Designing a minibinder for the ferredoxin subunit of naphthalene 1,2-dioxygenase

A phenylalanine on a surface loop, just after two acidic residues, marks this site on the ferredoxin subunit of naphthalene 1,2-dioxygenase. The binder is a helical protein of 65 residues. Nothing here is measured in a lab: structures are computed, and each effect is judged from a calculated interface score.

Target sequence: MTVLNKKQSFIYETKAWRIVMSWIGVCDAEQVQEDFPFSGNVEGKEIGVYLIDGEYYALEDVCPHAYALLSQGFVEDGKVECPLHEAVFDVKTGQCLHGPGGRNLNRYPVRVFENQIQITFVEETVA

Starting binder: QRKLTKEERKYLKYGKRFILSLEYYLKNIGKNQEQIKRRFMMFEYPSPEFIKKMIKFLIKLIKSQ

The predicted pose of the binder on its target:
Amino acid sequence: MTVLNKKQSFIYETKAWRIVMSWIGVCDAEQVQEDFPFSGNVEGKEIGVYLIDGEYYALEDVCPHAYALLSQGFVEDGKVECPLHEAVFDVKTGQCLHGPGGRNLNRYPVRVFENQIQITFVEETVA
Amino acid sequence: QRKLTKEERKYLKYGKRFILSLEYYLKNIGKNQEQIKRRFMMFEYPSPEFIKKMIKFLIKLIKSQ
């Protein structure tokens, strides 16, 4: 079945701005396990994909405190701990829970389509 | 069993990740080389001394089973 392409765009126009969302392939769904997230570079961004309680979550993967990939750390009880420092984040919300004062992680919409994990980046303006 | 220290719990966390990463490697021989590399990167962060202590702890733990 080749009816759908990997990139789908949605445009919503109101007032003075437009939003475009495109679905980008990241990995096969089986590459993400409950305690073993996927780590990859997606269009120049380091992305971690997690499976928590049967649902997928996609977060920026570079720890805000130092150059380390969070998905290479420790996942337990819906939280990820940075392998370099003790920063801890809630996977479902991206919220920084513990560690040196930092920021929350960016989250990306995620879906499974034909056994592929896909994410989207939100763009503020598209002509 | 006595209560494990914070460091001993970290030894177990690293041990679990190593087993999972090794399982991934064995299932993906000859493919997915970038993901394999990424799944082992975290073992470059600890000091050699930490790794030596971790190995001793895990071996002792296994022998006490």

Each step is made on the running best, initially the starting binder, and compared with it.

1. What happens with asparagine in place of the binder's Arg17? This first-helix arginine packs against the target's Phe36, Gln72 and Phe74 and hydrogen-bonds to the backbone from Ser71 to Gly73. The variant is a better predicted binder and becomes the running best. Asn17 keeps the Gly73 bond and the Phe74 contact, while the binder's Leu20 and Tyr24 gain packing on the target's Asp35 and Phe36, respectively. A slimmer polar side chain may let the helix settle more comfortably.

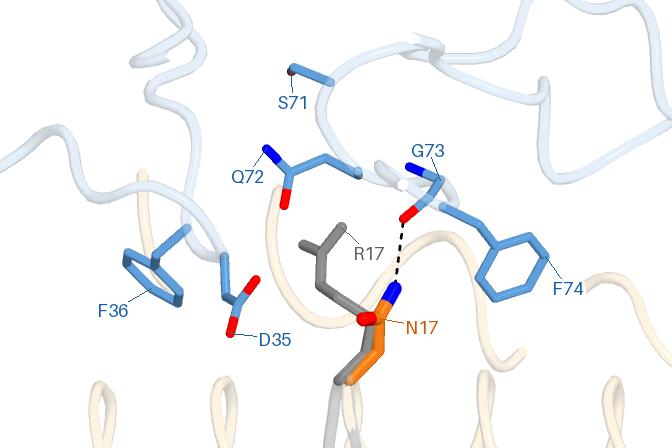
Asparagine in place of Arg17 near the target's Phe36, Gly73 and Phe74, with the old side chain gray, the new one orange and target residues blue. The close-ups each come from a single predicted structure, whose polar contacts are dashed; only those that persist from model to model count as bonds in the text.

2. How does the binder fare with asparagine in place of Gln35 and phenylalanine in place of Tyr45, both in its second helix? Gln35 packs on the target's Phe38 and hydrogen-bonds to the Ser39 backbone; Tyr45 lies against Ala68, Pro83 and Leu84. The pair is strongly disfavored by the calculation, which finds no reliable binding arrangement. The shorter amide may fall short of Ser39, or the tyrosine hydroxyl may be missed.

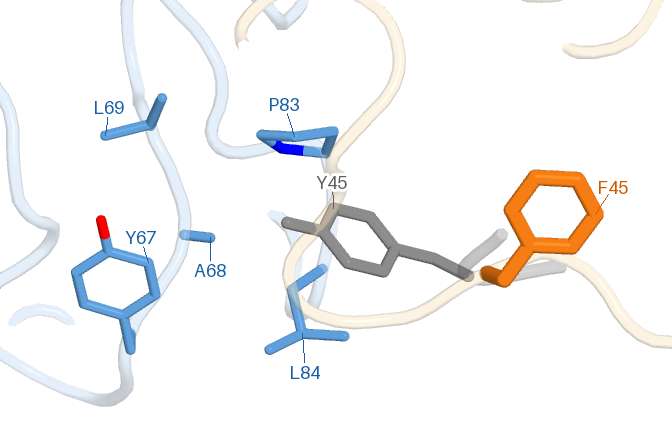
Phenylalanine in place of Tyr45, overlaid on the earlier pose near the target's Ala68, Pro83 and Leu84.

3. What about threonine in place of Arg38 and leucine in place of Met41? Arg38, in the second helix, forms a salt bridge with the target's Glu46, hydrogen-bonds to Ser39 and packs on Ser39, Gly40 and Leu69. Met41 also touches Leu69. These substitutions are expected to hurt greatly, and the binder cannot be placed with confidence. Threonine lacks arginine's reach and charge, a plausible cause, though the leucine may contribute.

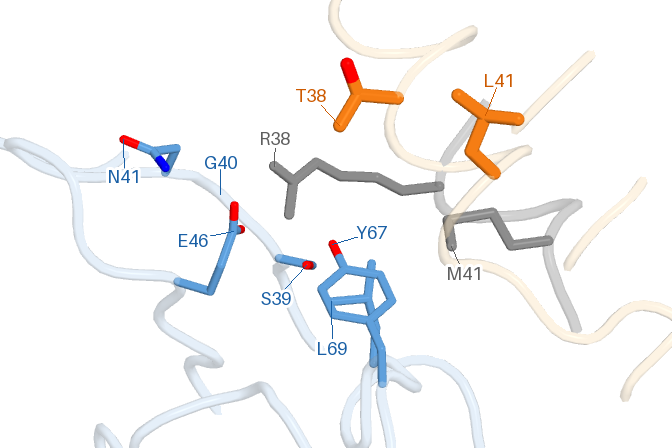
Threonine in place of Arg38 and leucine in place of Met41, overlaid on the earlier pose near the target's Ser39, Glu46 and Leu69.

4. What follows from leucine in place of Lys13 and phenylalanine in place of Pro46? Lys13, in the first helix, packs on the target's Phe74 and pairs with Glu81; Pro46, in a loop, makes no lasting target contact. The result is superior by the score, and both substitutions are carried forward. Leu13 packs on Asp35 and Phe74, and the binder's Lys6 now pairs with Glu81, although Asn17 loses its Gly73 and Phe74 contacts. Leucine plausibly suits the aromatic surface, but an indirect effect of Phe46, still without steady contact, is possible.

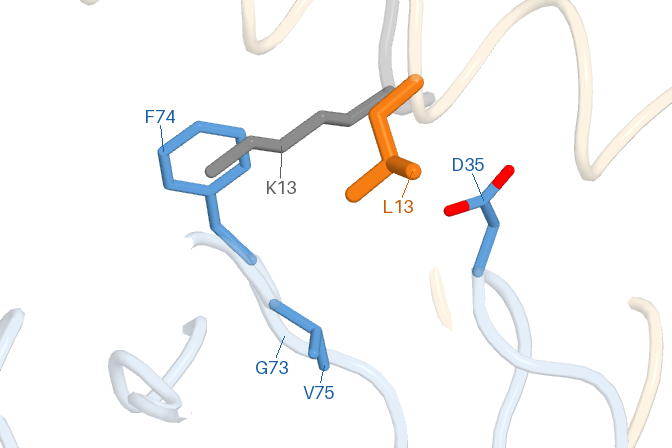
Leucine in place of Lys13 near the target's Asp35 and Phe74, with the old binder overlaid on the new pose.

5. What is the effect of tyrosine in place of Lys16? This first-helix lysine packs against the target's Asp35 and forms a salt bridge with it. The variant is a much poorer predicted binder. Tyr16 lies on Phe36 instead, and the binder's Tyr45 loses a hydrogen bond to the target's Leu69 backbone. Ring packing apparently cannot replace a positive charge beside this acidic loop.

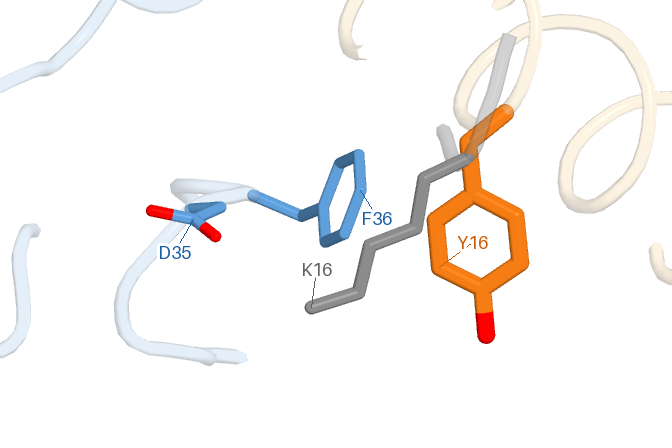
Tyrosine in place of Lys16 beside the target's Asp35 and Phe36.

6. How do isoleucine in place of Leu20 and glutamate in place of Lys60 compare? Leu20, in the first helix, rests on the target's Phe36, while Lys60, in the third, has no persistent target contact. The score is essentially unchanged, so neither is kept. Ile20 touches Gln33 as well as Phe36, and Glu60 stays out of the interface. Either branched hydrocarbon seems able to cover the ring.

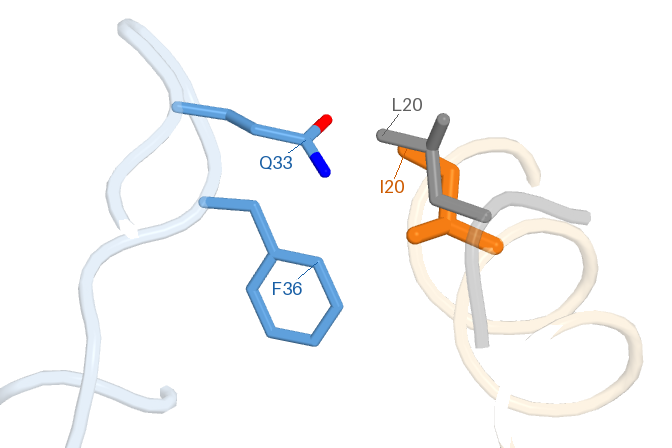
Isoleucine in place of Leu20 beside the target's Gln33 and Phe36.

7. What comes of tyrosine in place of Lys10 and leucine in place of Arg38? Lys10, in the first helix, packs on the target's Phe74 and pairs with Glu81 and Glu86. Arg38 engages Ser39, Gly40, Glu46 and Gln72. The combination is far inferior by the score. The binder shifts, with Tyr10 on Phe74 and Leu38 against Glu46, Val62, Tyr67, Ala68 and Leu69. The new packing probably fails to repay the salt bridges lost at both positions.

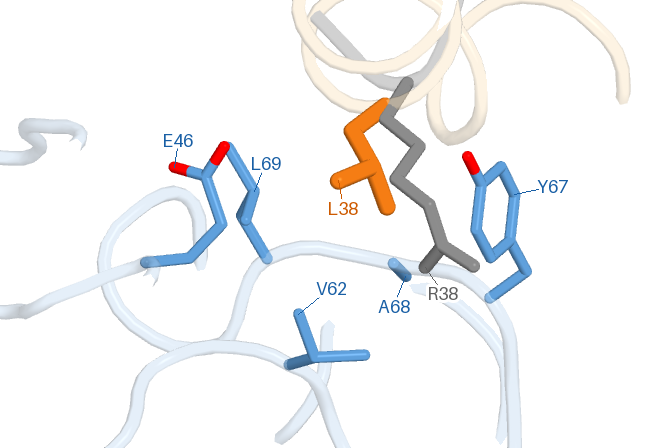
Leucine in place of Arg38 near the target's Glu46, Tyr67 and Leu69, with the old binder overlaid on the new pose.

8. How does the design respond to leucine in place of Lys10 and asparagine in place of Ser21? Lys10 touches the target's Phe74, Glu81 and Glu86, whereas Ser21, further along the helix, only grazes Phe36. The calculation heavily disfavors this variant and gives it no dependable pose. Losing the charge at position 10 is a likely reason, consistent with step 7, though neither step isolates it.

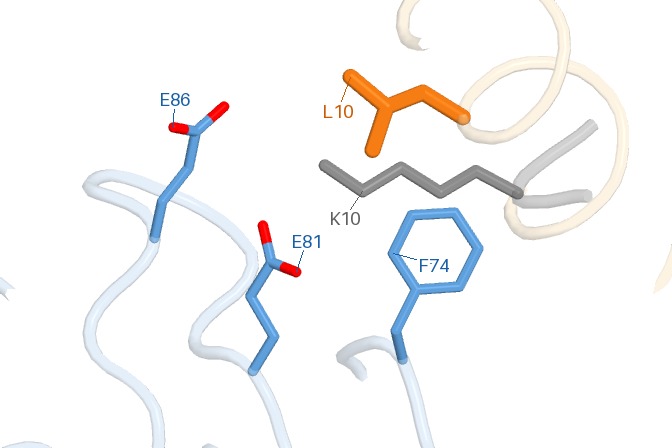
Leucine in place of Lys10, shown with the target's Phe74, Glu81 and Glu86.

9. What happens with proline in place of Arg38 and alanine in place of Arg39? Arg38 reaches the target's Ser39 and Glu46; its neighbor packs on Phe36 and hydrogen-bonds to Gln33 and the Gln31 backbone. The substitutions are expected to hurt severely. Neither new residue holds a target contact, and the binder's Gln35 lets go of the target's Phe38 and Ser39. Beyond the lost bonds, proline may distort the helix.

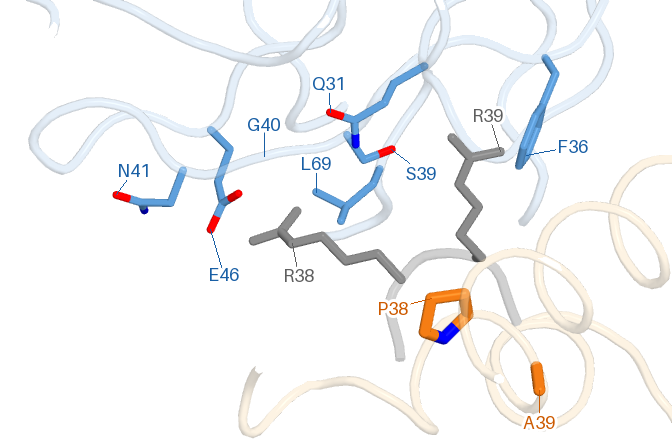
Proline in place of Arg38 and alanine in place of Arg39, shown with the target's Gln31, Phe36, Ser39 and Glu46.

10. What about lysine in place of Asn17 and isoleucine in place of Tyr45? Asn17 now packs on the target's Phe36 and hydrogen-bonds to the Asp35 backbone. Tyr45 contacts Ala68, Gln72, Pro83, Leu84 and the Leu69 backbone. The calculation rates this about level with the running best, which stays. Lys17 reproduces the asparagine's contacts, while Ile45 retains only Pro83 and Leu84. That hydrophobic contact may be enough, unless the two substitutions offset each other.

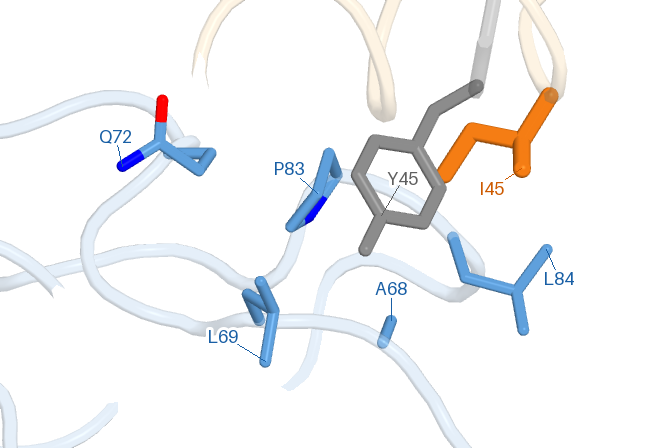
Isoleucine in place of Tyr45, shown with the target's Ala68, Pro83 and Leu84.

11. How does isoleucine in place of both Gln35 and Tyr45 fare? Gln35 meets the target's Phe38 and Ser39 backbone, and Tyr45 spans the patch around Leu69, Pro83 and Leu84. This is a far poorer predicted binder. Ile35 merely brushes Gln31, while Ile45 again packs on Pro83 and Leu84. Since Ile45 is tolerated in step 10, suspicion falls on losing glutamine's reach and hydrogen bond, which would also fit step 2.

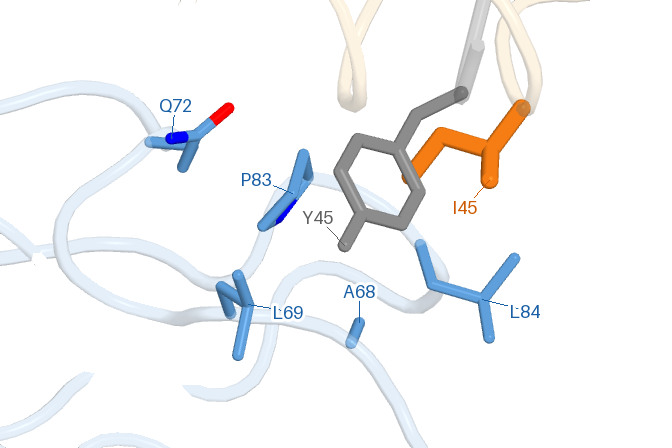
Isoleucine in place of Tyr45 near the target's Leu69, Pro83 and Leu84.

12. What does lysine in place of Met41 do? The methionine lies against the target's Leu69 and Gln72. Predicted binding is much the same, and the substitution is not kept. Lys41 touches the same residues, probably because its flexible carbon chain can stand in for methionine's.

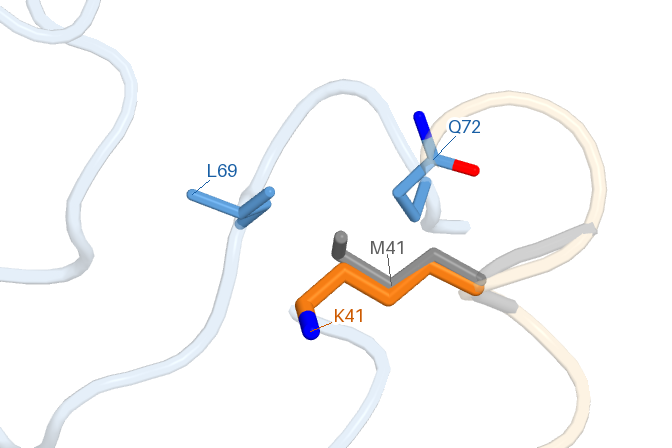
Lysine in place of Met41 beside the target's Leu69 and Gln72.

13. What is the effect of phenylalanine in place of Asn17? The asparagine touches the target's Phe36 and hydrogen-bonds to the Asp35 backbone. The variant is inferior by the score. Phe17 packs on Phe36 but lacks the hydrogen bond, and the binder's Arg39 loses its own Phe36 contact. A bulky ring may crowd a spot that accommodates asparagine or lysine.

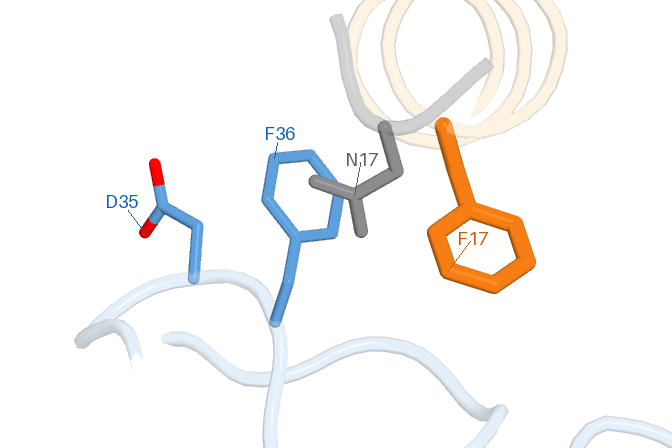
Phenylalanine in place of Asn17 beside the target's Asp35 and Phe36.

14. What follows from isoleucine in place of Leu20 and phenylalanine in place of Met42? Both old residues pack on the target's Phe36, and Met42, in the second helix, also touches Gln72 and makes a backbone hydrogen bond to it. The pair is favored by the calculation and becomes the running best. Phe42 keeps those contacts and Ile20 adds Gln33, although Asn17 loses its Asp35 bond. Step 6 shows no gain with Ile20, hinting that aromatic packing by Phe42 helps, but it is never tested alone.

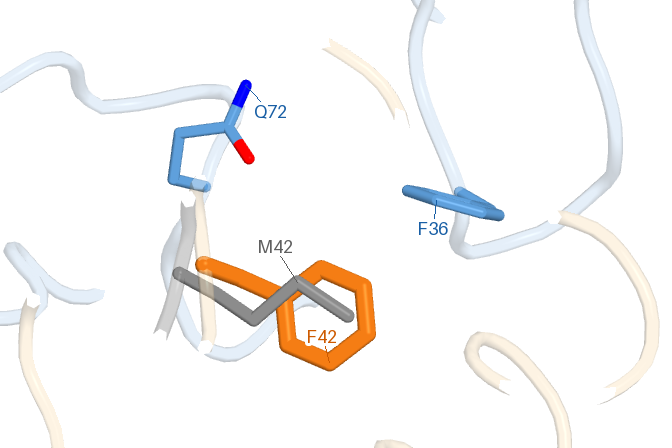
Phenylalanine in place of Met42 beside the target's Phe36 and Gln72.

15. How does the binder fare with glutamate in place of Arg9 and lysine in place of Arg38? Arg9, in the first helix, forms a salt bridge with the target's Glu76, and Arg38 bonds to Ser39 and Glu46. The change is expected to hurt badly, and no trustworthy pose emerges. Glu9 may repel Glu76, while lysine keeps the charge at position 38 but offers fewer hydrogen bonds. Either could be responsible.

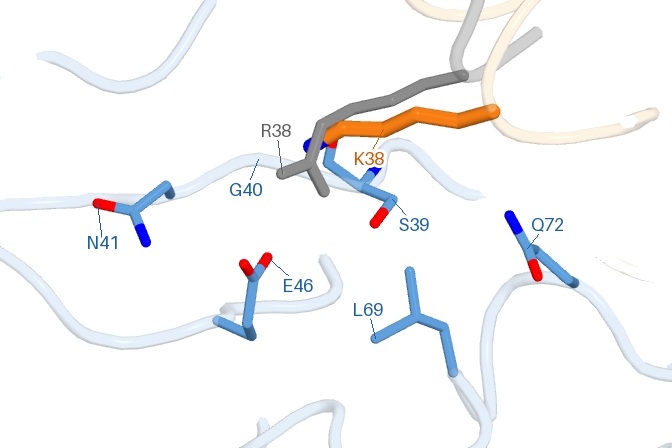
Lysine in place of Arg38, shown with the target's Ser39, Gly40 and Glu46.

16. What happens with tryptophan in place of Met41, which packs on the target's Leu69 and Gln72? The calculation strongly disfavors it. Trp41 keeps both contacts and adds Tyr67, but the binder's Leu13, Tyr14 and Ile20 lose contacts with the target's Asp35, Phe74 and Gln33, respectively. The large, rigid ring may lever the first helix away, as slender methionine and lysine apparently do not.

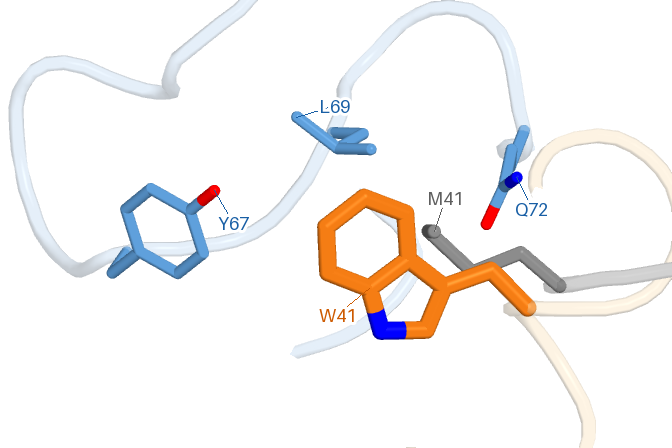
Tryptophan in place of Met41 beside the target's Tyr67, Leu69 and Gln72.

The best design overall comes from step 14 and carries Leu13, Asn17, Ile20, Phe42 and Phe46. It is a far better predicted binder than the start, with a confidently modelled interface.

Final binder: QRKLTKEERKYLLYGKNFIISLEYYLKNIGKNQEQIKRRFMFFEYFSPEFIKKMIKFLIKLIKSQ

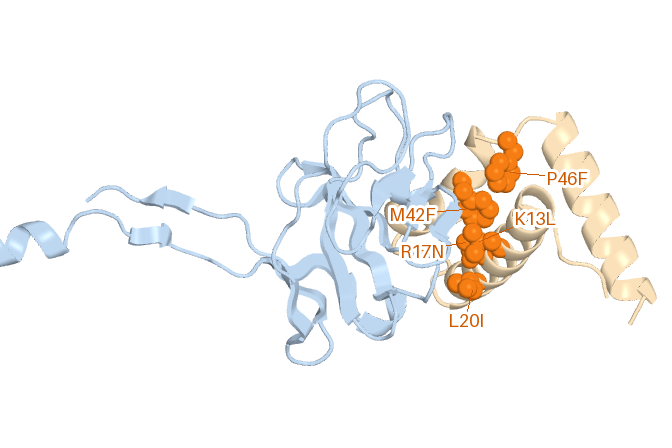
The final complex, with the target pale blue, the binder pale orange and side chains that differ from the start as orange spheres.

For this target, the predictions favor nonpolar cover for its Phe36 and Phe74, surrounded by positive charges facing its acidic residues. On the binder, that means leucine at 13, leucine or isoleucine at 20 and probably phenylalanine at 42. Position 17 suits asparagine, position 41 a slender chain, and position 45 tyrosine or perhaps isoleucine against the target's Pro83 and Leu84.

The predictions also favor keeping the binder's Arg38 opposite the target's Ser39 and Glu46, along with Gln35 and Arg39 beside it, and Arg9 and Lys10 opposite the target's Glu76 and Glu81. Every variant lacking one of these scores far lower, though each carries a second substitution. Lysine is preferred to tyrosine at 16, despite having no steady contact in the final model. The calculation argues against aromatic rings at 16, 17 and 41, and against trading salt bridges or backbone hydrogen bonds for packing alone.